The target is the ParB/Sulfiredoxin domain-containing protein from Zooshikella; the sequence shown may be only one domain of it. The binder is an 81-residue, four-helix minibinder. Every structure and outcome here is computed: the binding labels are predictions, with no measured affinities behind them.

Target sequence: MSNDYGYDIKLINVNKIIATEHHCKEHAYKLSQIIKVESVWTDPLIIEKNKFFVMDGHHRLAAAQLLGFSYIPCILLEYSDTRLSVSSWRSEFEITESLINQYVQKQALLPYKTTRHTLNPKPKKIKITINELTQNESTCSYAF

Starting design: MEVKSDEEFIEFLDEFEKAFFKEDEEEAQELAIAMAKAIAKGYPFLASDFIKLIKAYQNRDPKGVMFYVKIMSAKLRARSQ

The two are predicted to dock like this:
Amino acid sequence: MSNDYGYDIKLINVNKIIATEHHCKEHAYKLSQIIKVESVWTDPLIIEKNKFFVMDGHHRLAAAQLLGFSYIPCILLEYSDTRLSVSSWRSEFEITESLINQYVQKQALLPYKTTRHTLNPKPKKIKITINELTQNESTCSYAF
Amino acid sequence: MEVKSDEEFIEFLDEFEKAFFKEDEEEAQELAIAMAKAIAKGYPFLASDFIKLIKAYQNRDPKGVMFYVKIMSAKLRARSQ
């Protein structure tokens, strides 16, 4: 399956996906509860296309493991893809800090520094039911 | 996007918490901006908690995010009956 921008989106067997960072267990647990309640998966992981190293989505991977999913939706990319970038969470929220300081508070917050792989253009949200992700055999043409 | 009521502010807090756990930075930023504007206009009593909520978000602190969403929601409910 691909979207309007040519991203290669596939359902990938959870056991083939290789985490490249540790994750926060509390974050993964809470995310798993949100996914269970909403009953849909909306944000594909970003993984390296040949070896399935996670670029983005470590908590989503952990949440899928907690929920016992067989498959999760993934965008498959090479590290050299020109749509791929690395960004700081702090830089995206610096506007929010400035707005708060402008209106209500003058204190500078110490930035949390982390990196995140992002895509431009941003992939569209998907809507795959969690029942589709729990099956042992794929009935979908884009599952692998 | 604009906060129009105490009830809607609580809804924005819930959606902000979900955006944190989904790692949806764009959604989180839009909600944070809307809430910051609302605080300046009519909710100054939430300012300190909101700053701590944003700091918890930036530090990737799930306990802090959940805590300050709960505190702010409780303050909104207490004033609105």
């Amino acid at each position: 399956m691909s979207n309007d921008y040519g991203y290669d989106i596939k359902l990938i067997n959870v056991n083939k996906i290789i985490a490249t960072e540790h994750h926060c267990k509390e974050h993964a647990y809470k995310l798993s509860q949100i996914i269970k309640v909403e009953s849909v998966w909306t944000d594909p992981l970003i993984i390296e296309k040949n070896k399935f190293f996670v670029m983005d989505g470590h908590h989503r991977l952990a949440a899928a493991q907690l929920l016992g999913f067989s498959y999760i939706p993934c965008i498959l990319l090479e590290y050299s893809d020109t749509r791929l970038s690395v960004s700081s969470w702090r830089s995206e929220f610096e506007i929010t800090e400035s707005l708060i300081n402008q209106y209500v508070q003058k204190q500078a917050l110490l930035p949390y520094k982390t990196t995140r792989h992002t895509l431009n253009p941003k992939p569209k949200k998907i809507k795959i039911t969690i029942n589709e992700l729990t099956q042992n055999e794929s009935t979908c043409s884009y599952a692998f | 996007m604009e906060v129009k009521s105490d009830e809607e502010f609580i809804e924005f807090l819930d959606e902000f918490e979900k955006a944190f756990f989904k790692e949806d930075e764009e959604e989180a930023q839009e909600l944070a901006i809307a809430m910051a504007k609302a605080i300046a206009k009519g909710y100054p009593f939430l300012a300190s908690d909101f700053i701590k909520l944003i700091k918890a978000y930036q530090n990737r602190d799930p306990k802090g995010v959940m805590f300050y969403v709960k505190i702010m929601s409780a303050k909104l409910r207490a004033r609105s009956q």

In its modelled pose, the starting design lays helix 1, the loop after it and the start of helix 4 against the target helices that carry E26, H27, K30, L31, I34 and E38. Binder F21 packs on H27, K30, L31 and I34, and its backbone hydrogen-bonds to H27. Nearby, binder K22 forms a salt bridge with target E38. In the loop, binder E23 reaches H27 and H59, while D24 pairs with target K122 and K125. Helix 3 covers a second, more hydrophobic area that includes target F93, T96 and I100. This design is the first incumbent.

## Variant 1: K22Y, R60G

Problem: K22 sits on helix 1, and R60 in the loop before helix 4. What happens when K22Y swaps a positive charge for an aromatic ring with a hydroxyl, and R60G removes a long side chain altogether?

Solution: The pair is expected to enhance affinity, and both mutations are carried forward. K22 had a salt bridge with target E38. Y22 packs on L31, I34, I35 and E38 and still hydrogen-bonds to E38. R60 had packed on target W89 and Y112, contacts that G60 gives up. The pose also shifts, and P62 gains packing on E26. A likely reason is that tyrosine suits a spot where greasy residues lie beside an acid, though the two mutations are not separated.

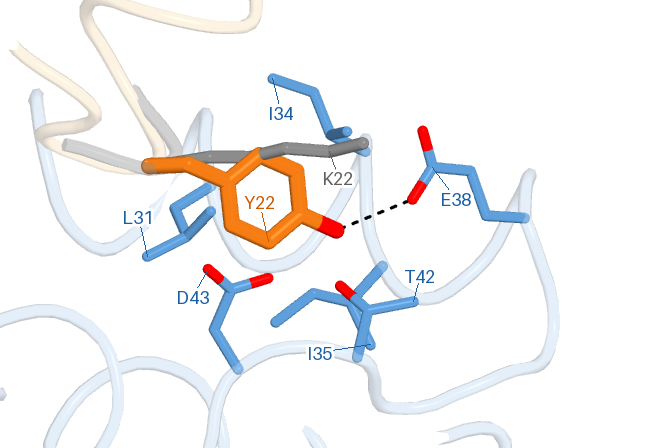
K22Y in close-up, with the old side chain gray, the new one orange and target residues L31, I34, I35, E38, T42 and D43 blue. Here and below, any dashes link polar atoms that lie close in one sampled model; a bond that most other predictions lack is treated as absent in the text.

## Variant 2: F21T, E23W

Problem: F21 is on helix 1 and E23 in the loop just after it. Can the binder take a small polar threonine at 21 and a large neutral tryptophan at 23?

Solution: This variant is expected to reduce affinity greatly, so the incumbent stays. F21 packs on target H27, K30, L31 and I34, with a backbone hydrogen bond to H27. E23 packs on H27, hydrogen-bonds to H59 and uses its backbone to reach R116. The variant's own pose is too uncertain to read new contacts from. Threonine is probably too small to replace the phenylalanine ring, but the share owed to each mutation is unknown.

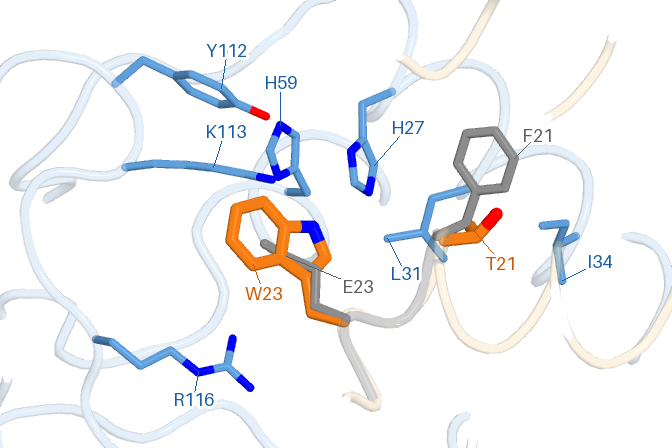
E23W and F21T, with the variant laid onto the earlier design's pose, near target residues H27, L31, I34, H59, Y112, K113 and R116.

## Variant 3: A47R, F67K

Problem: A47 is on helix 3 and F67 on helix 4, and both become long, positively charged side chains. Does added charge at these two positions matter to the target?

Solution: The double mutation is expected to enhance affinity, and it joins the incumbent. Neither position has a steady target contact before or after the change. The one recorded difference lies elsewhere: F21 no longer packs on target L31. The contacts therefore don't explain the gain.

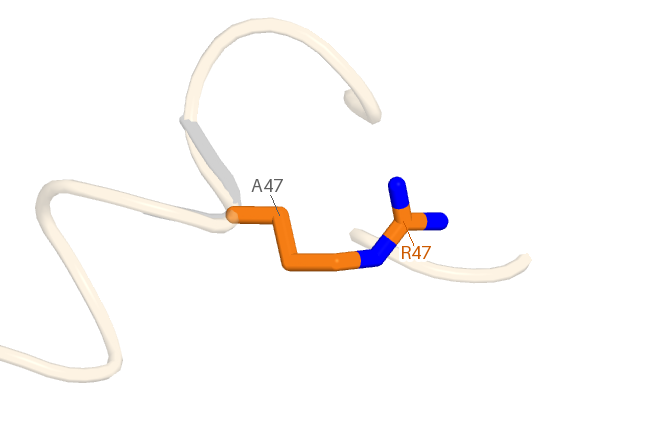
A47R in close-up, with no target residue close enough to be drawn.

## Variant 4: Y22V, E23L, P62R

Problem: Three positions change together: Y22 on helix 1, E23 in the following loop and P62 at the start of helix 4. Can valine, leucine and arginine do their work?

Solution: Affinity is expected to be reduced by a wide margin, and the incumbent is kept. Y22 covers target L31, I34, I35 and E38 and hydrogen-bonds to E38. E23 packs on H27 and hydrogen-bonds to H59, and P62 packs on C24, E26 and H27. No reliable pose emerges for the variant. Valine and leucine can't hydrogen-bond through their side chains, which may be part of the loss, but three mutations at once leave the blame shared.

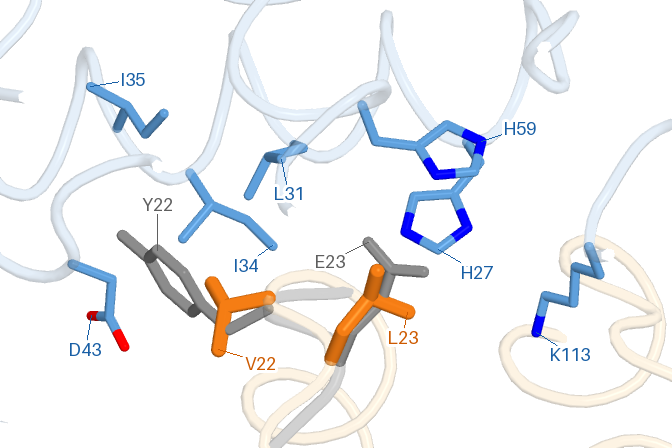
Y22V and E23L, with the variant laid onto the earlier design's pose, near target residues H27, L31, I34, I35, D43, H59 and K113.

## Variant 5: F20Y, M35I, S80D

Problem: F20 lies on helix 1, M35 on helix 2 and S80 near the end of helix 4. What follows from adding a hydroxyl at 20, a branched side chain at 35 and a negative charge at 80?

Solution: Together they are expected to enhance affinity, and all three enter the incumbent. Y20 packs on target H27 just as F20 did, so the aromatic contact survives. Positions 35 and 80 have no steady target contact in either version. Nothing in the contacts accounts for the improvement, and no single mutation can claim it.

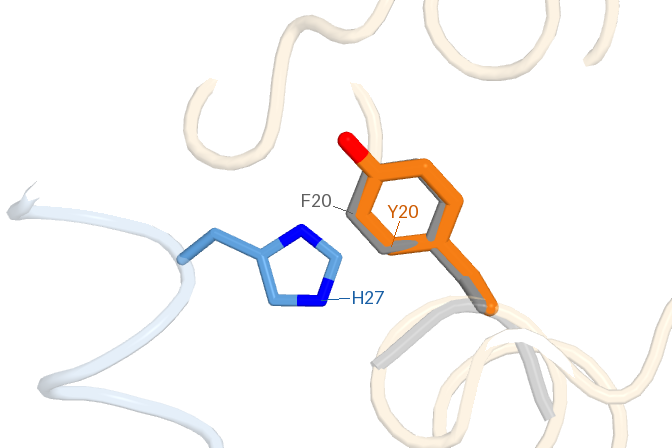
F20Y in close-up, with the old binder laid onto the new pose, beside target residue H27.

## Variant 6: E26L, K55S, Q58I

Problem: E26 is on helix 2, while K55 and Q58 are on helix 3. How does the design respond when a charge is lost at 26, another at 55, and a polar side chain at 58 turns greasy?

Solution: Affinity is expected to stay about the same, so the incumbent is unchanged. E26 gives up its salt bridge with target K122, and K55 its packing on I95. Q58 had only a marginal touch on I95 and P111, and I58 has no steady contact. The pose shifts as well. These contacts look dispensable in this combination, although one mutation could be masking the cost of another.

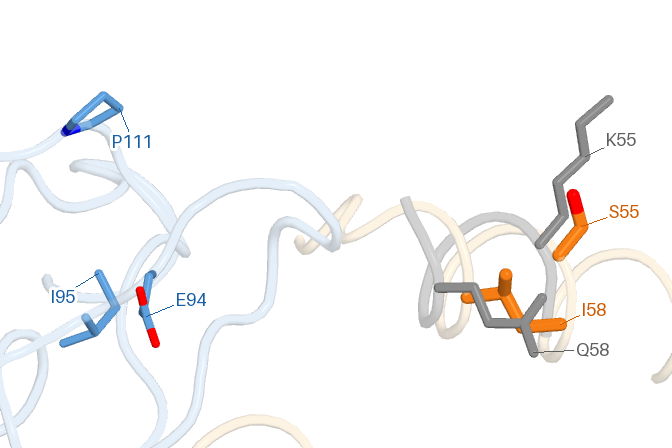
Q58I and K55S in close-up, with target residues E94, I95 and P111.

## Variant 7: K18Q, E23D, E26Y

Problem: K18 on helix 1 loses its charge, E23 in the loop is shortened but stays acidic, and E26 on helix 2 becomes aromatic. Are these gentler changes tolerated?

Solution: The variant is expected to reduce affinity, and the incumbent remains. K18 packs on target I34 and forms a salt bridge with E38; Q18 manages only a hydrogen bond to E38. D23 keeps the hydrogen bond to H59 but not the packing on H27. Y26 loses the salt bridge with K122. The pose shifts, and D24 also loses its salt bridge with K125. Weaker charge pairing is a plausible reason, with the three mutations sharing it.

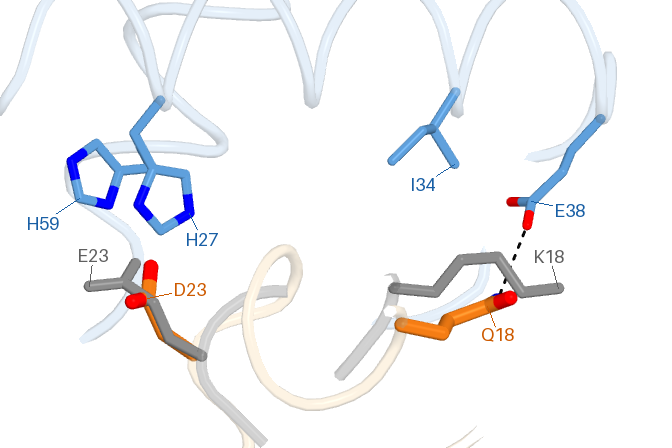
E23D and K18Q in close-up, with target residues H27, I34, E38 and H59.

## Variant 8: E23F, D24M, K63E

Problem: Two neighbouring loop acids, E23 and D24, become hydrophobic, and K63 on helix 4 switches from positive to negative. What does the target make of this?

Solution: It is expected to reduce affinity severely, leaving the incumbent in place. F23 packs on target H27 and H59 but lacks the hydrogen bond E23 made to H59. D24 had salt bridges with K122 and K125, and M24 merely grazes K125. K63 paired with target E26, whereas E63 brings a like charge close to it. Lost and reversed charge pairing probably explains much of the drop, though not which mutation costs most.

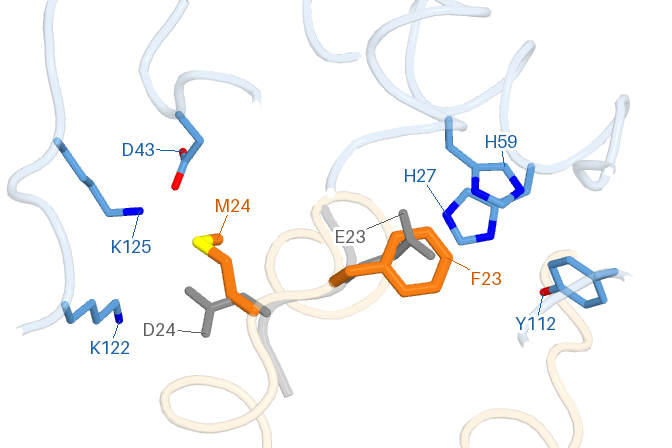
E23F and D24M in close-up, with target residues H27, D43, H59, Y112, K122 and K125.

## Variant 9: S48K, I54K

Problem: S48 and I54 both sit on helix 3, and both become lysine. Does the binder gain or lose by exchanging a small polar residue and a greasy one for positive charges?

Solution: The pair is expected to enhance affinity, and both lysines are carried forward. Position 48 has no steady target contact in either version. I54 packed on target L110, and K54 has no steady contact at all. The pose shifts, but the listed contacts offer no reason for the gain.

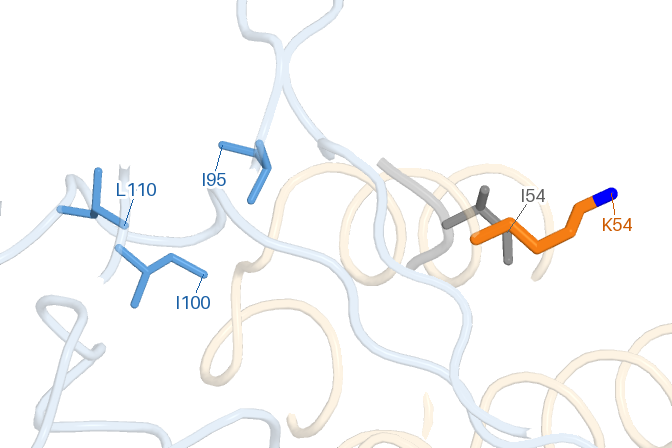
I54K in close-up, with target residues I95, I100 and L110.

## Variant 10: K18E, F21Y

Problem: On helix 1, K18E reverses a charge while F21Y adds only a hydroxyl to a ring. How do a drastic and a mild mutation fare together?

Solution: Affinity is expected to be reduced strongly, and the incumbent holds. K18 packs on target I34 and pairs with E38; E18 instead sits near E38 with the same charge. Y21 keeps every listed contact of F21: packing on H27, K30 and I34, and the backbone hydrogen bond to H27. The repulsion at 18 is the clearest visible fault, but a hidden cost at 21 can't be excluded.

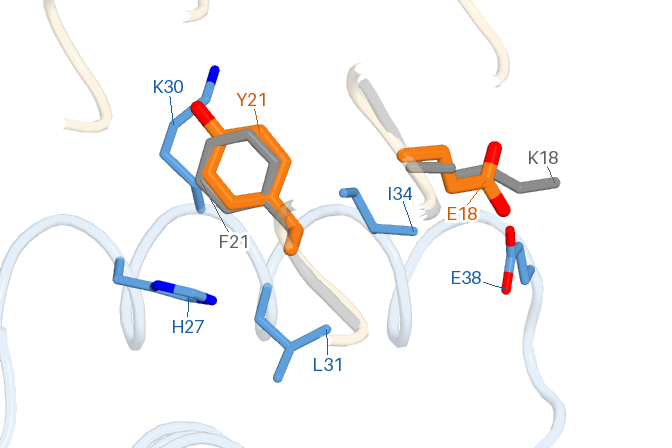
F21Y and K18E in close-up, with target residues H27, K30, L31, I34 and E38.

## Variant 11: M66V, R79Y

Problem: M66 and R79 are both on helix 4. Does it matter if the first is trimmed to valine and the second trades its charge for a ring?

Solution: The effect on affinity is expected to be negligible, and the incumbent is retained. M66 packs on target K30, a contact the shorter V66 doesn't keep. Position 79 has no steady target contact before or after. The packing on K30 seems to contribute little, at least alongside R79Y.

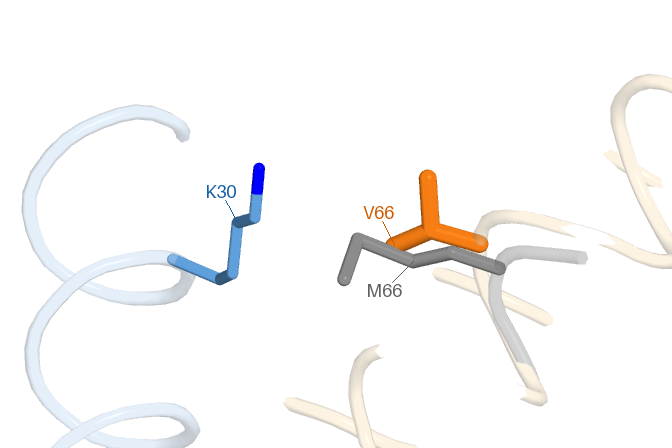
M66V in close-up, with target residue K30.

## Variant 12: Y20H, K63M

Problem: Y20 on helix 1 becomes a smaller, more polar ring, and K63 on helix 4 becomes uncharged. Are these close enough substitutes?

Solution: They are expected to reduce affinity, so the incumbent stands. Y20 packs on target H27, and H20 hardly reaches it. K63 packs on target E26, while M63 has no steady contact there. The smaller ring and the missing positive charge beside an acid may both contribute.

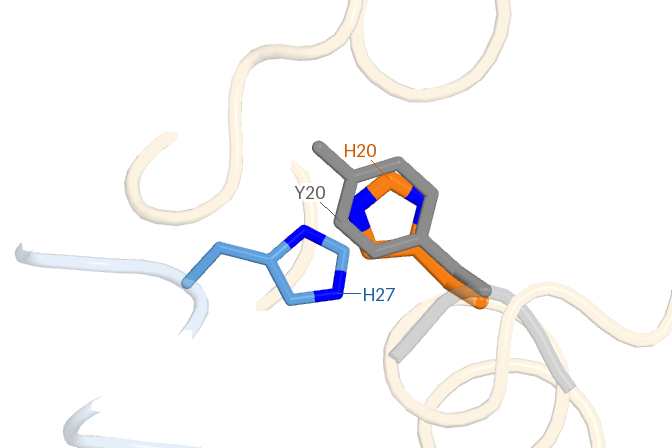
Y20H in close-up, with target residue H27.

## Variant 13: F16L, P62H

Problem: F16 is on helix 1 and P62 opens helix 4. What changes when F16 loses its ring and P62 becomes histidine?

Solution: The variant is expected to reduce affinity, and the incumbent continues. Position 16 has no steady target contact in either version. P62 packs on target C24, E26 and H27; H62 keeps the last two but loses C24. Y20 also stops packing on H27. Less packing around H27 is a reasonable explanation, without showing which mutation caused it.

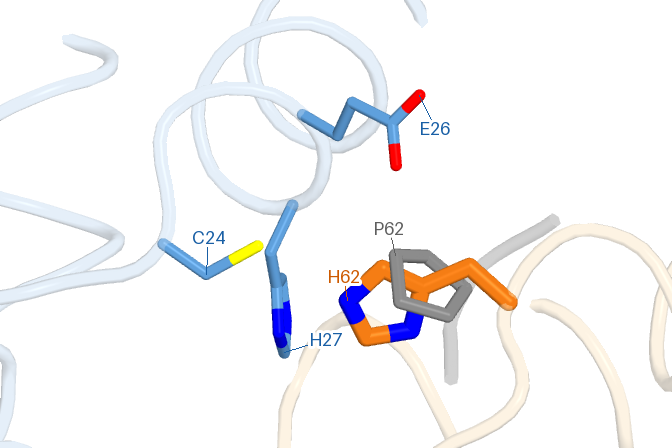
P62H in close-up, with target residues C24, E26 and H27.

## Variant 14: K18N, F21Q

Problem: Both mutations fall on helix 1 and put uncharged amides in place of a lysine and a phenylalanine. Can polar side chains serve at 18 and 21?

Solution: Affinity is expected to be reduced by a large amount, and the incumbent is kept. K18 supplies packing on target I34 and a salt bridge with E38. F21 packs on H27, K30 and I34. The variant has no trustworthy pose to compare. Glutamine is a poor match for a greasy, aromatic role, which may be the larger problem, but the pair isn't separated.

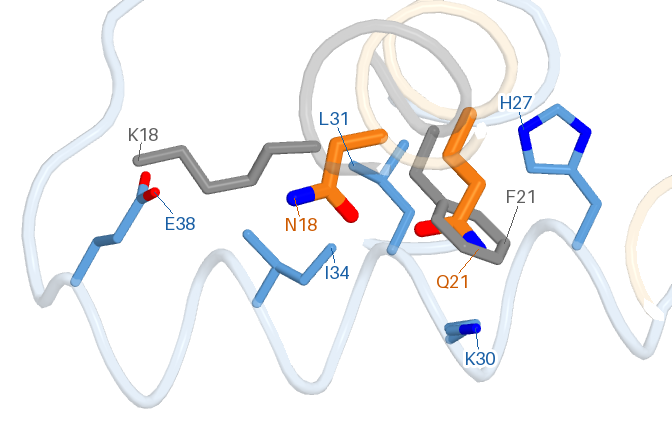
F21Q and K18N in close-up, with target residues H27, K30, L31, I34 and E38.

## Variant 15: Y22E, D24R

Problem: Y22 on helix 1 becomes acidic, and D24 in the loop switches from negative to positive. Does this new charge pattern suit the target?

Solution: It is expected to reduce affinity, so the incumbent is unchanged. Y22 packs on target L31, I34 and I35 and hydrogen-bonds to E38, whereas E22 places a like charge near E38. R24 does find partners, a salt bridge with D43 and a hydrogen bond to T42, but it forfeits the salt bridges with K122 and K125 and now sits close to K125. The new bonds apparently don't repay the repulsion.

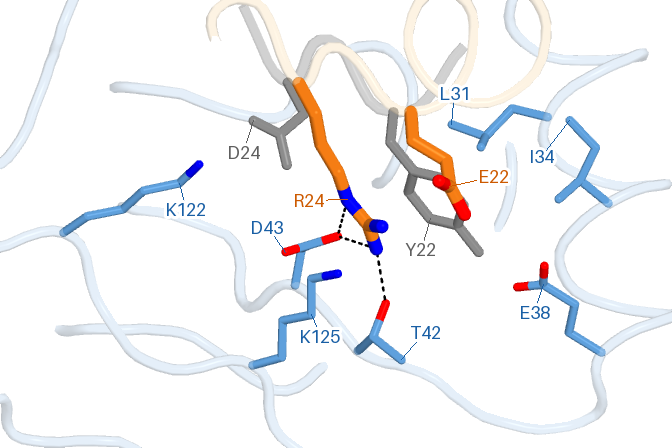
Y22E and D24R in close-up, with target residues L31, I34, E38, T42, D43, K122 and K125.

## Variant 16: Y22S, E23K

Problem: Y22 shrinks to serine, which keeps a hydroxyl but no ring, and the adjacent loop residue E23 reverses its charge. Is the hydroxyl enough?

Solution: This variant is expected to reduce affinity greatly, and the incumbent stays. Y22 packs on target L31, I34 and I35, and E23 packs on H27 and H59 with a hydrogen bond to H59. The variant's pose can't be relied on. Serine is too small to cover the same hydrophobic surface, a likely part of the loss, while the cost of E23K remains unseparated.

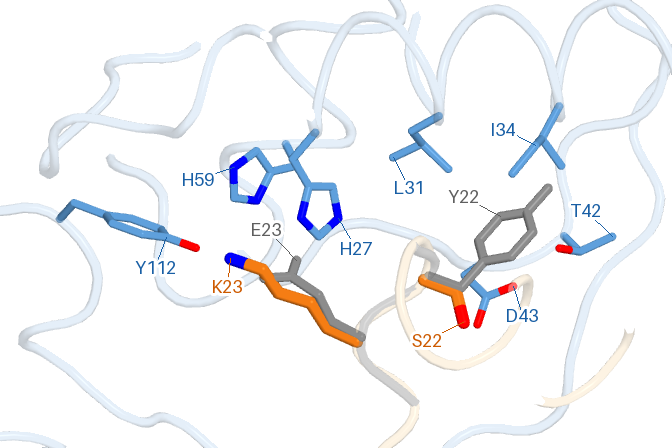
Y22S and E23K, with the variant laid onto the earlier design's pose, near target residues H27, L31, I34, T42, D43, H59 and Y112.

## Variant 17: F21G, E25K

Problem: F21G deletes a whole side chain on helix 1, and E25K reverses a charge at the start of helix 2. What remains of the interface?

Solution: Affinity is expected to be reduced drastically, and the incumbent survives. F21 packs on target H27, K30 and I34. E25 packs on W89 and forms a salt bridge with R116, a basic residue that K25 would be expected to repel. With no dependable pose for the variant, the likeliest reading is lost packing plus unfavourable charge, in unknown proportions.

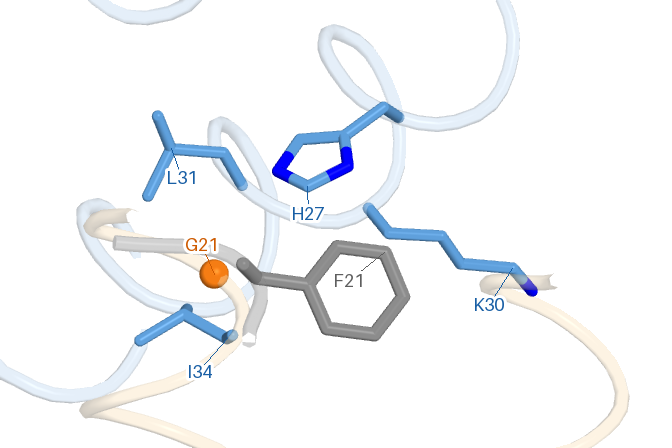
F21G in close-up, with target residues H27, K30, L31 and I34.

## Variant 18: F21L, D24G

Problem: F21 stays greasy but loses its ring, and D24 in the loop loses its side chain. Is a hydrophobic residue of another shape sufficient on helix 1?

Solution: The pair is expected to reduce affinity by a wide margin, and the incumbent is retained. The binder settles in a different pose. L21 keeps the backbone hydrogen bond to target H27 but none of the packing on H27, K30 and I34. G24 has no salt bridges with K122 and K125. Loss of both the ring and the acid fits the result, though either could dominate.

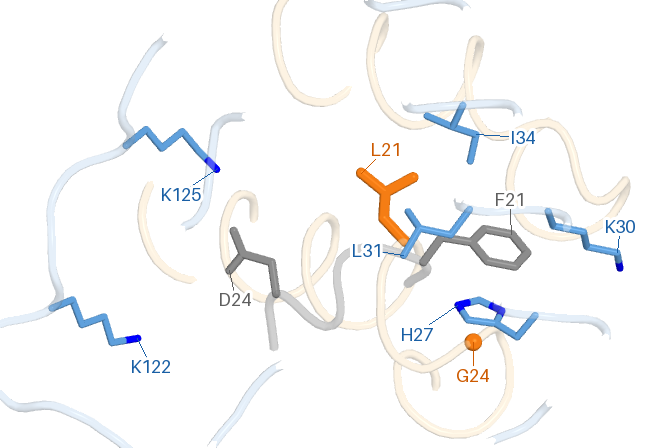
F21L and D24G in close-up, with target residues H27, K30, L31, I34, K122 and K125.

## The overall best

The best design is the incumbent set by S48K and I54K. It carries K22Y, R60G, A47R, F67K, F20Y, M35I, S80D, S48K and I54K, and is expected to bind far more strongly than the starting design.

Final design: MEVKSDEEFIEFLDEFEKAYFYEDEEEAQELAIAIAKAIAKGYPFLRKDFIKLKKAYQNGDPKGVMKYVKIMSAKLRARDQ

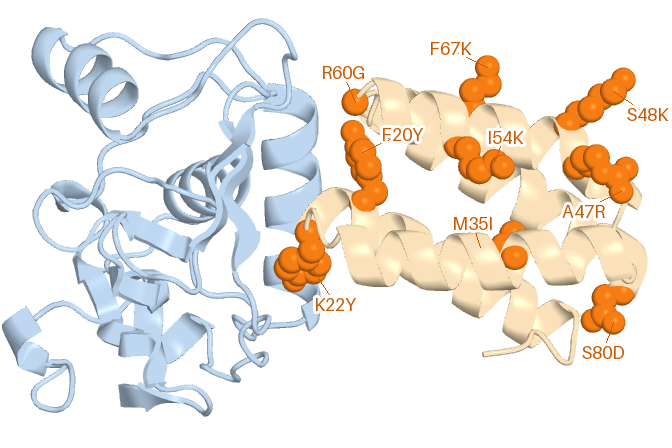
The whole final complex, with the target pale blue, the binder pale orange and the side chains that differ from the start as orange spheres.

## What this target wants from a binder

The predictions favor an aromatic face on helix 1. Position 21 appears to need phenylalanine: threonine, glutamine, glycine, leucine and even tyrosine all accompany large predicted losses, though always with a second mutation. Position 22 favors tyrosine, which covers target L31, I34 and I35 while bonding to E38; valine, serine and glutamate all fare worse in combination. Position 20 suits a large ring against H27, with histidine a doubtful substitute.

Charge should complement the target. Lysine at 18 faces E38, and lysine at 63 faces E26, so acids there are best avoided. Glutamate at 23 serves H59, aspartate at 24 pairs with K122 and K125, and glutamate at 25 pairs with R116. Every replacement tried at these three positions comes with a predicted loss, never tested alone. Proline at 62 also looks worth keeping.

Other positions seem more forgiving. The contacts of E26 and M66 can go with little predicted change in some combinations. Lysine or arginine at 47, 48, 54 and 67 accompanies predicted gains that the contacts don't explain, so those are leads to test singly rather than rules.